Substitutions in a nanobody against a C-type lectin domain

Target, a C-type lectin domain-containing protein from Aspidochirotida: MYDRLTAEPADVATMRDTCEDVGPIKFGDSGAFIGLAYLADIQSMEENDFVSEMVAGGSRAWIGAEKDVSSFYWIRDSESDKVEVSFTNWKFNEPNDKDGSEDCVEINRGPPGKWNDLLCSRKLPGVCKYNITAYTASRKD

Starting nanobody: EVQLVESGGGLVQTGDSLRLSCAASGSTISKKILAWFRQAPGKQRELVARVSRNDNTKYADFAKVRFTISRDTAKQTVYLQMSSLRPEDTAVYYCAVLTLNPPYWGQGTQVTVSS

Folding the sequences together gives this model.
């Protein structure tokens, strides 16, 4: 289940940091741990529609893809290897990479659910995605 | 993949200062989210402090004034500087790398603050 970001628009770098600060990092009353959020990756049309309509409410928003050299990658954890984007829902004639500097990706510019590449310095709200991981705080036996 | 070993714990008196160290190996701590947690007997493990990938810090309310988290990437070490220690700070302190998966944990270091 995706959480909604604070409505404050920001550039992508700030938004990635904001996602990591969203939600408590705790073991919960039942020992559950709510994991870190990250700027959302999208792996299917079904997920794309959920993000576009249910999470973003049709608003323009950052998603977690960025261009490196000539390919787009999901960047979920700055430590992790980048995962190349396979599913896409580009707006017609996108990505156009105007002037070679539109390295970040938004959803919902124009047609609902469609992706557009955009300058990473633009300010938009972002969709933070949570992977809820349950685990007990443990000592090694 | 990353291994964490805490040190610097011990028995101290109320009002003392103590610096905990967490040595990391196996992987760089650069651009990782690093945290200190503590667990007192009979209680759940709780966040003390964390430093974001971009070195922004957050602290639990009890720690905001008295504790400082930092990282030294060159030494591959995470620190927790603690001051004005109180008996309520008595706990095992754990260093952690926070990830999208369960955290990597150290083994913990005991801090005991006597009255």

The site combines helical target residues, including the acidic Asp17, Glu20 and Asp21, with loop residues such as Phe33, Leu36, Tyr38, Arg76 and Asp77. All structures and outcomes here are predictions from a structural model, unverified by measurement. Numbering runs sequentially along each chain, not by an antibody scheme. Each round alters the reference, the best binder so far, beginning with the starting nanobody.

Round 1. Problem: Is P103S, in CDR3, an upgrade? Solution: It is predicted to be more of a sidegrade, and the reference stays. Binder Pro103 packs against target Tyr135, which serine only grazes. The pose shifts, and binder Arg53 and Leu100 gain hydrogen bonds to target Asp77, perhaps offsetting the loss.

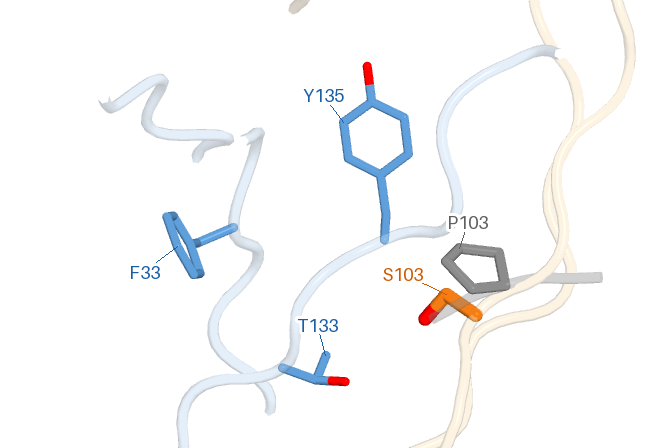
P103S near target Phe33, Thr133 and Tyr135, with the old side chain gray, the new one orange and target residues blue. Each close-up shows one of several predicted models, with close polar atoms joined by dashes; the text counts only contacts that most of the models share.

Round 2. Problem: Would I33W in CDR1 and R53Y in CDR2 hurt how this binder sticks? Solution: Yes, they are predicted to hurt, and both are dropped. Binder Ile33 rests on target Glu20 and Leu36, while binder Arg53 forms salt bridges with target Glu20 and Asp77. Neutral tyrosine cannot make those bridges, but the variant has no reliable pose, and either substitution could be responsible.

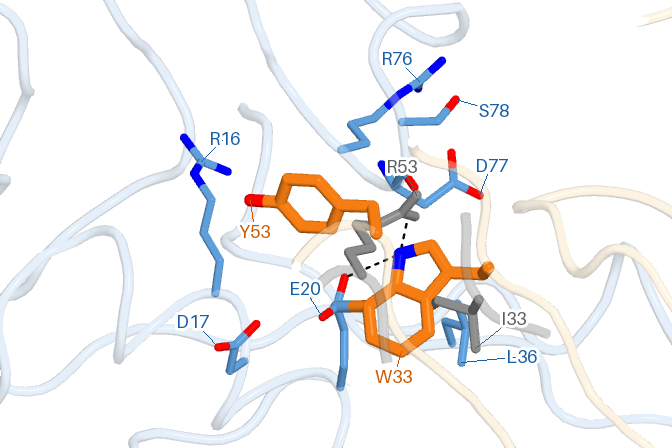
R53Y and I33W near target Glu20, Leu36 and Asp77.

Round 3. Problem: How does binding shift, if at all, with N54Y in CDR2 and L100F in CDR3? Solution: Predicted binding shifts downward, so the reference stays. Binder Asn54 only brushes target Asp17, whereas binder Leu100 nestles against target Leu36, Tyr38, Arg76 and Asp77. Either new ring might fit poorly, but the model cannot place this variant with confidence.

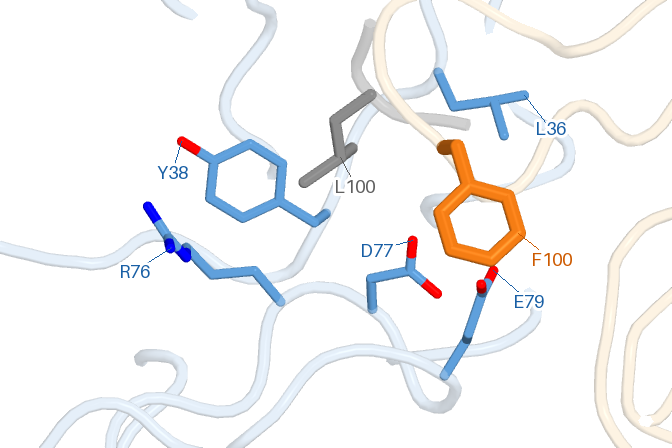
L100F, overlaid on the reference pose, near target Leu36, Tyr38, Arg76 and Asp77.

Round 4. Problem: What happens to binding when the binder carries S27N in CDR1 and R53Y? Solution: Predicted binding deteriorates, and neither is kept. No dependable pose emerges. Binder Ser27 has no steady contact to lose, so suspicion falls on removing Arg53's positive charge from the target's acidic surface.

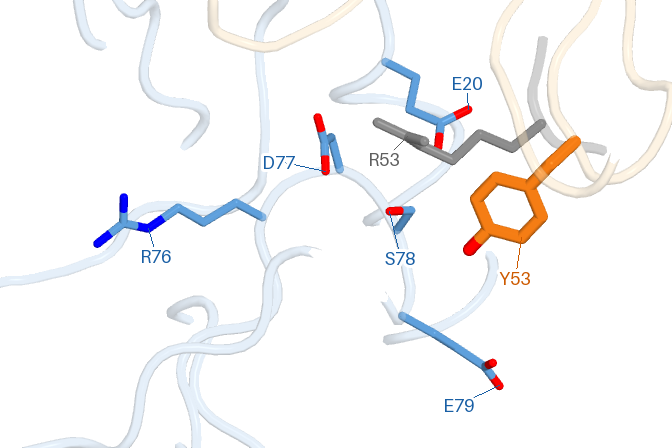
R53Y near target Glu20, Arg76 and Asp77.

Round 5. Problem: Is P102G, in CDR3, an upgrade? Solution: The model suggests a sidegrade, leaving the reference unchanged. Binder Pro102 leans on target Tyr135, while glycine merely skims target Thr133. The proline's packing and rigidity appear dispensable.

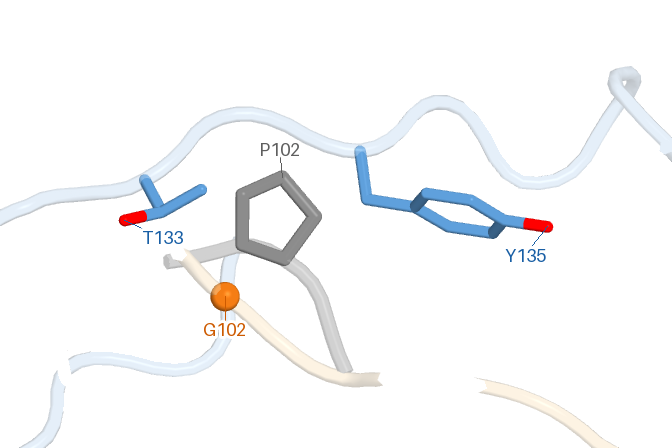
P102G near target Thr133 and Tyr135.

Round 6. Problem: Would R50G in CDR2 and L98F in CDR3 hurt binding? Solution: Yes, they are expected to, and both are discarded. Binder Arg50 lightly touches target Asp21, and binder Leu98 packs against target Leu36. Losing a charge near an acid or crowding a hydrophobic contact could each be costly, but the new pose is too uncertain to tell.

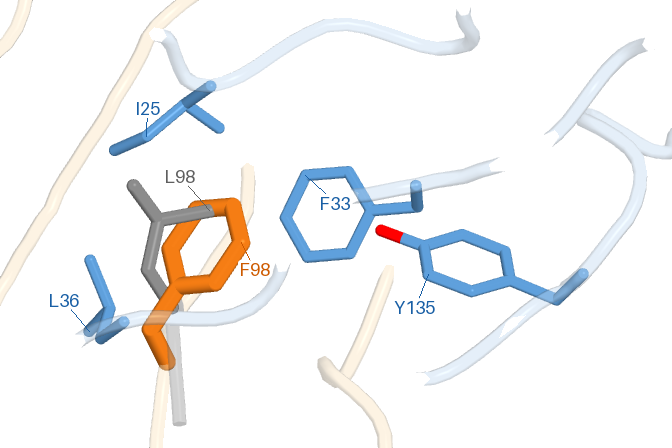
L98F, overlaid on the reference pose, near target Ile25, Phe33 and Leu36.

Round 7. Problem: How does binding shift, if at all, with L100P? Solution: Predicted binding hardly shifts, and the reference stays. This is surprising given binder Leu100's packing against target Leu36, Tyr38, Arg76 and Asp77. The proline variant lacks a trustworthy pose, so contacts cannot explain the result.

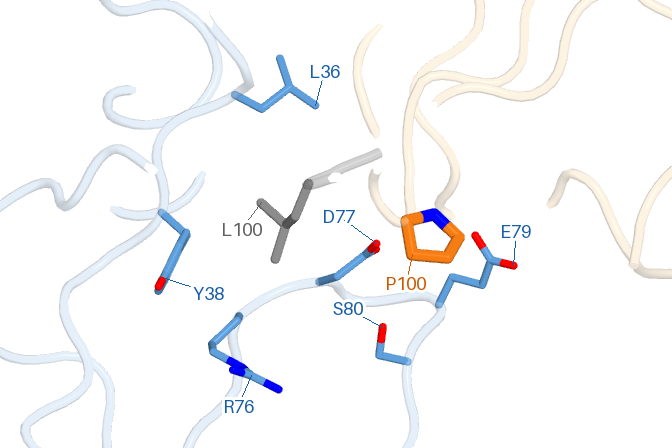
L100P, overlaid on the reference pose, near target Leu36, Tyr38, Arg76 and Asp77.

Round 8. Problem: What happens to binding with K58Y in CDR2 and P103Y? Solution: Modelled binding deteriorates, so neither carries forward. Binder Lys58 donates a hydrogen bond to the backbone of target Asp21, and binder Pro103 meets target Tyr135. The tyrosines remove a positive charge and add bulk, but without a credible pose the cause remains open.

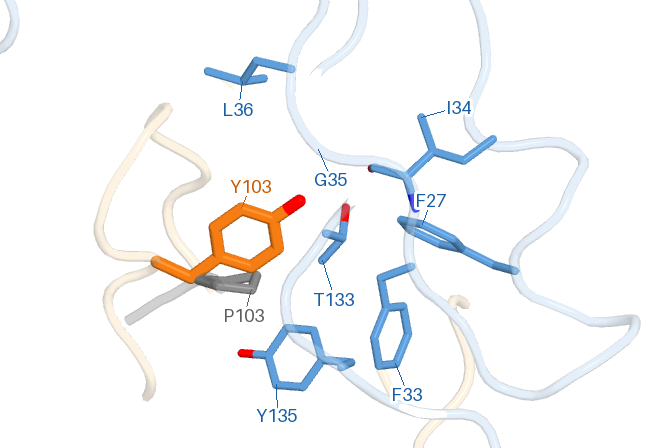
P103Y near target Phe27, Phe33 and Tyr135.

Round 9. Problem: Is R53Y with T99R, in CDR3, an upgrade? Solution: No, it is a predicted downgrade and is set aside. Binder Thr99 only grazes target Leu36, and the variant's placement is uncertain. An arginine at 99 apparently does not make up for losing Arg53's salt bridges, and it may do harm itself.

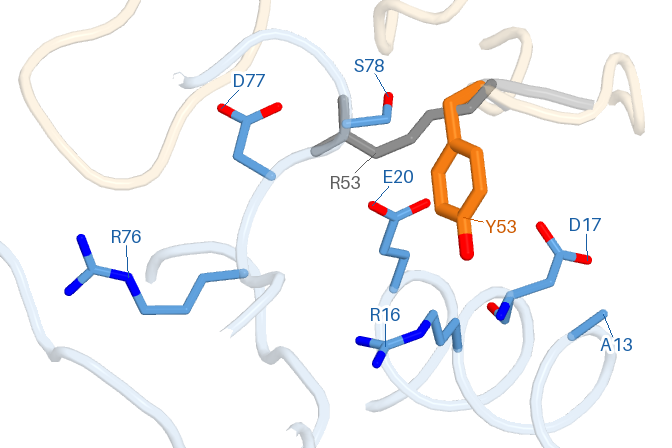
R53Y, overlaid on the reference pose, near target Glu20, Arg76 and Asp77.

Round 10. Problem: Would K32V in CDR1 and R53Y hurt binding? Solution: Yes, the model predicts so, and the reference stays. Binder Lys32 makes only glancing contact with target Glu79. The variant gives up two positive charges and has no clear pose. R53Y recurs in unfavorable pairs, which implicates it, although it is never tested alone.

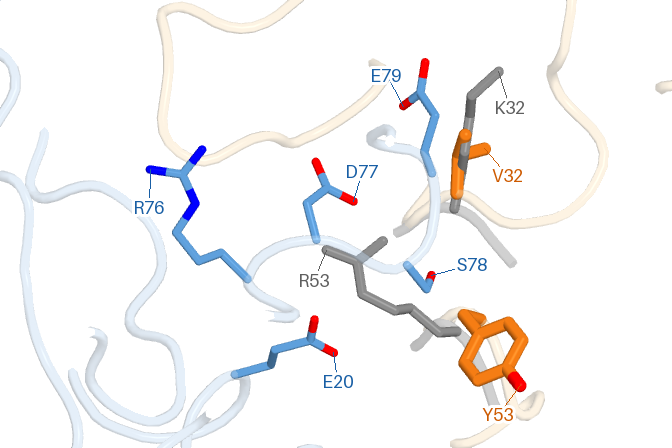
R53Y and K32V, overlaid on the reference pose, near target Glu20, Asp77 and Glu79.

Round 11. Problem: How does binding shift, if at all, with N54R and P102G? Solution: Predicted binding shifts upward, and this becomes the reference. Where binder Asn54 brushed target Asp17, arginine forms salt bridges with Asp17 and Glu20 and a hydrogen bond to the backbone of target Ala13. In the shifted pose, binder Gly102 makes little contact and framework Phe37 meets target Ile34. Since P102G alone was neutral, the gain probably comes from arginine complementing the acidic helix.

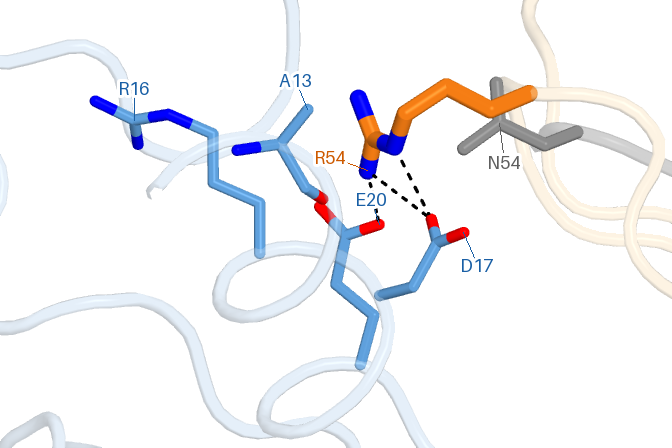
N54R near target Ala13, Asp17 and Glu20.

Round 12. Problem: What happens to binding when the binder carries L98D? Solution: Predicted binding deteriorates sharply, so leucine stays. In the reference, binder Leu98 packs against target Val22 and Leu36. The variant has no reliable pose, but aspartate would plausibly lose that packing and bury a charge among nonpolar groups.

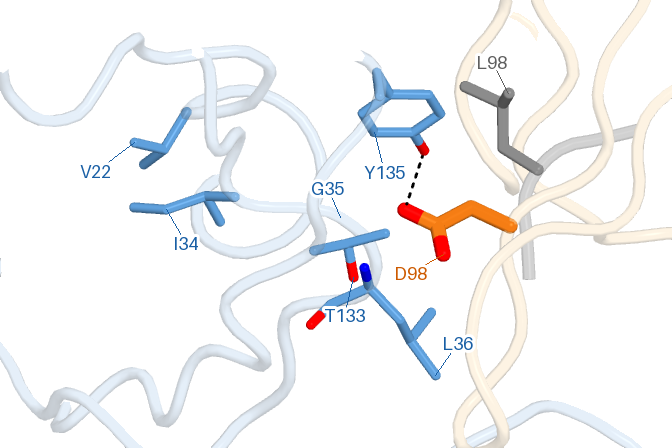
L98D near target Val22, Ile34 and Leu36.

Round 13. Problem: Is I33Y with P103A an upgrade? Solution: Yes, it is a large predicted upgrade and the new reference. Binder Tyr33 keeps isoleucine's contacts with target Glu20 and Leu36, reaches target Pro24 and hydrogen bonds to target Asp21. Binder Ala103 packs against target Phe33, whereas proline only skimmed target Ser138. The pose shifts, trading several other contacts. Tyrosine's ring and hydroxyl seem to suit this partly nonpolar, partly acidic spot, but neither substitution can take sole credit.

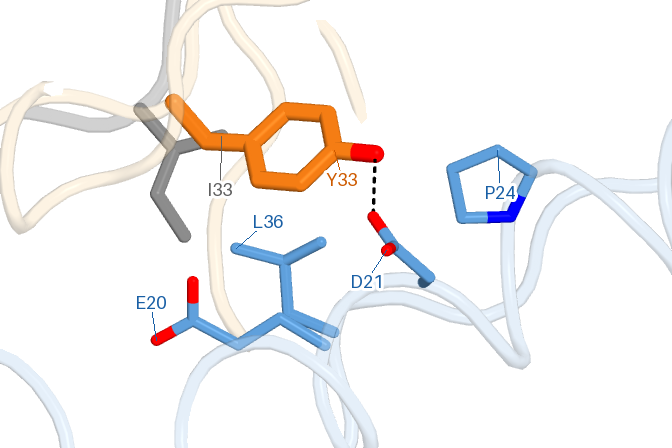
I33Y near target Glu20, Asp21, Pro24 and Leu36.

Round 14. Problem: Would R54K and G102I hurt binding? Solution: Yes, they are predicted to hurt badly, and both are dropped. Binder Arg54 bridges target Asp17 and Glu20, while lysine only grazes target Ala13. Position 102 makes scant contact either way. As the pose moves, binder Arg53 and Asn101 lose hydrogen bonds to the target. Arginine's broad charged tip may matter here, though isoleucine could also disturb CDR3.

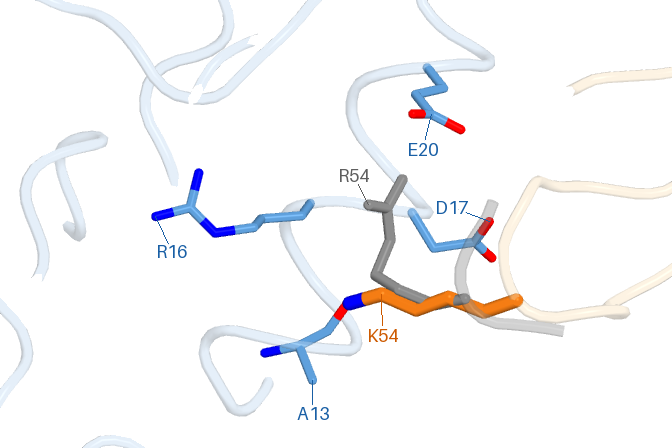
R54K near target Ala13, Asp17 and Glu20.

Round 15. Problem: How does binding shift, if at all, with Y33F and T99N? Solution: Computed binding shifts far downward, so the reference stays. Without its hydroxyl, binder residue 33 loses the hydrogen bond to target Asp21 and, in a shifted pose, its contact with target Pro24. Binder Ser52 also loses a hydrogen bond to target Asp17. Binder Asn99 keeps threonine's backbone hydrogen bond with target Leu36, making Y33F the likelier cause, though unproven.

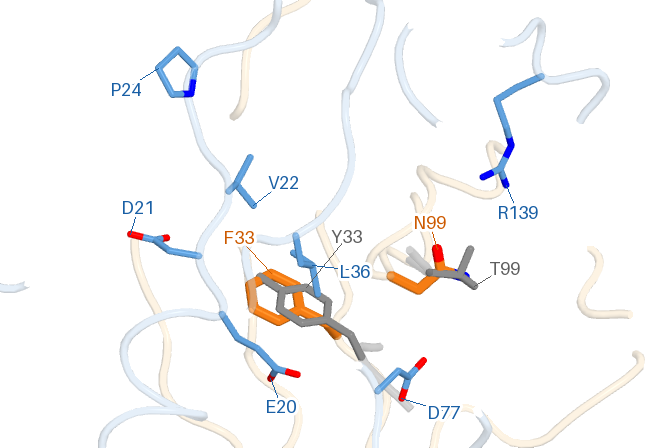
Y33F and T99N near target Asp21, Pro24 and Leu36.

Round 16. Problem: What happens to binding when the binder carries R53K? Solution: Predicted binding improves, and this becomes the reference. Lysine retains arginine's salt bridges with target Glu20 and Asp77 and its hydrogen bond to the Asp77 backbone, but loses the one to target Arg76. The preserved charge may explain why lysine is tolerated, but the contacts do not explain the gain.

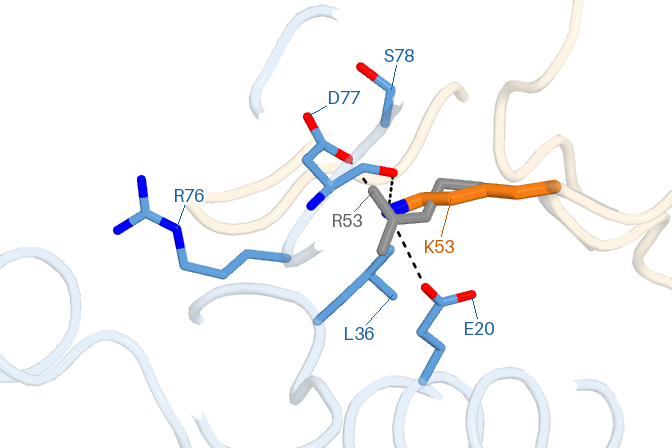
R53K near target Glu20, Arg76 and Asp77.

The best design carries I33Y, R53K, N54R, P102G and P103A. It is predicted to bind far better than the start, with a confidently modelled interface.

Final nanobody: EVQLVESGGGLVQTGDSLRLSCAASGSTISKKYLAWFRQAPGKQRELVARVSKRDNTKYADFAKVRFTISRDTAKQTVYLQMSSLRPEDTAVYYCAVLTLNGAYWGQGTQVTVSS

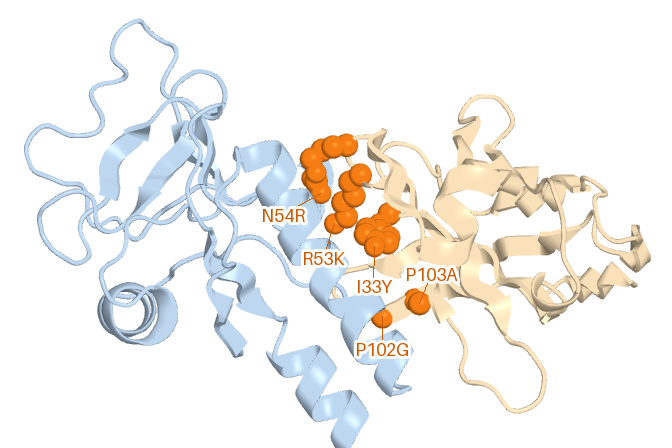
The final complex, with the target pale blue, the binder pale orange and side chains that differ from the start as orange spheres.

Against this target, the predictions favor a positively charged CDR2. Binder Lys53 pairs with target Glu20 and Asp77, and binder Arg54 with target Asp17 and Glu20. Binder Arg50 and Lys58 pair with target Asp21, while binder Ser52 and Asn56 hydrogen bond to target Asp17. In CDR1, they favor tyrosine at 33, packing on target Pro24 and Leu36 and hydrogen bonding to Asp21.

In CDR3, they favor nonpolar Leu98 and Leu100 around target Leu36, although proline at 100 is inconclusive, and small residues at 102 and 103. Binder Thr99 and Asn101 add hydrogen bonds to the target's Leu36 backbone and Asn131. The clearest thing to avoid is aspartate at 98. On evidence from paired substitutions only, the predictions also discourage tyrosine at 53, lysine at 54, and phenylalanine or tryptophan at 33.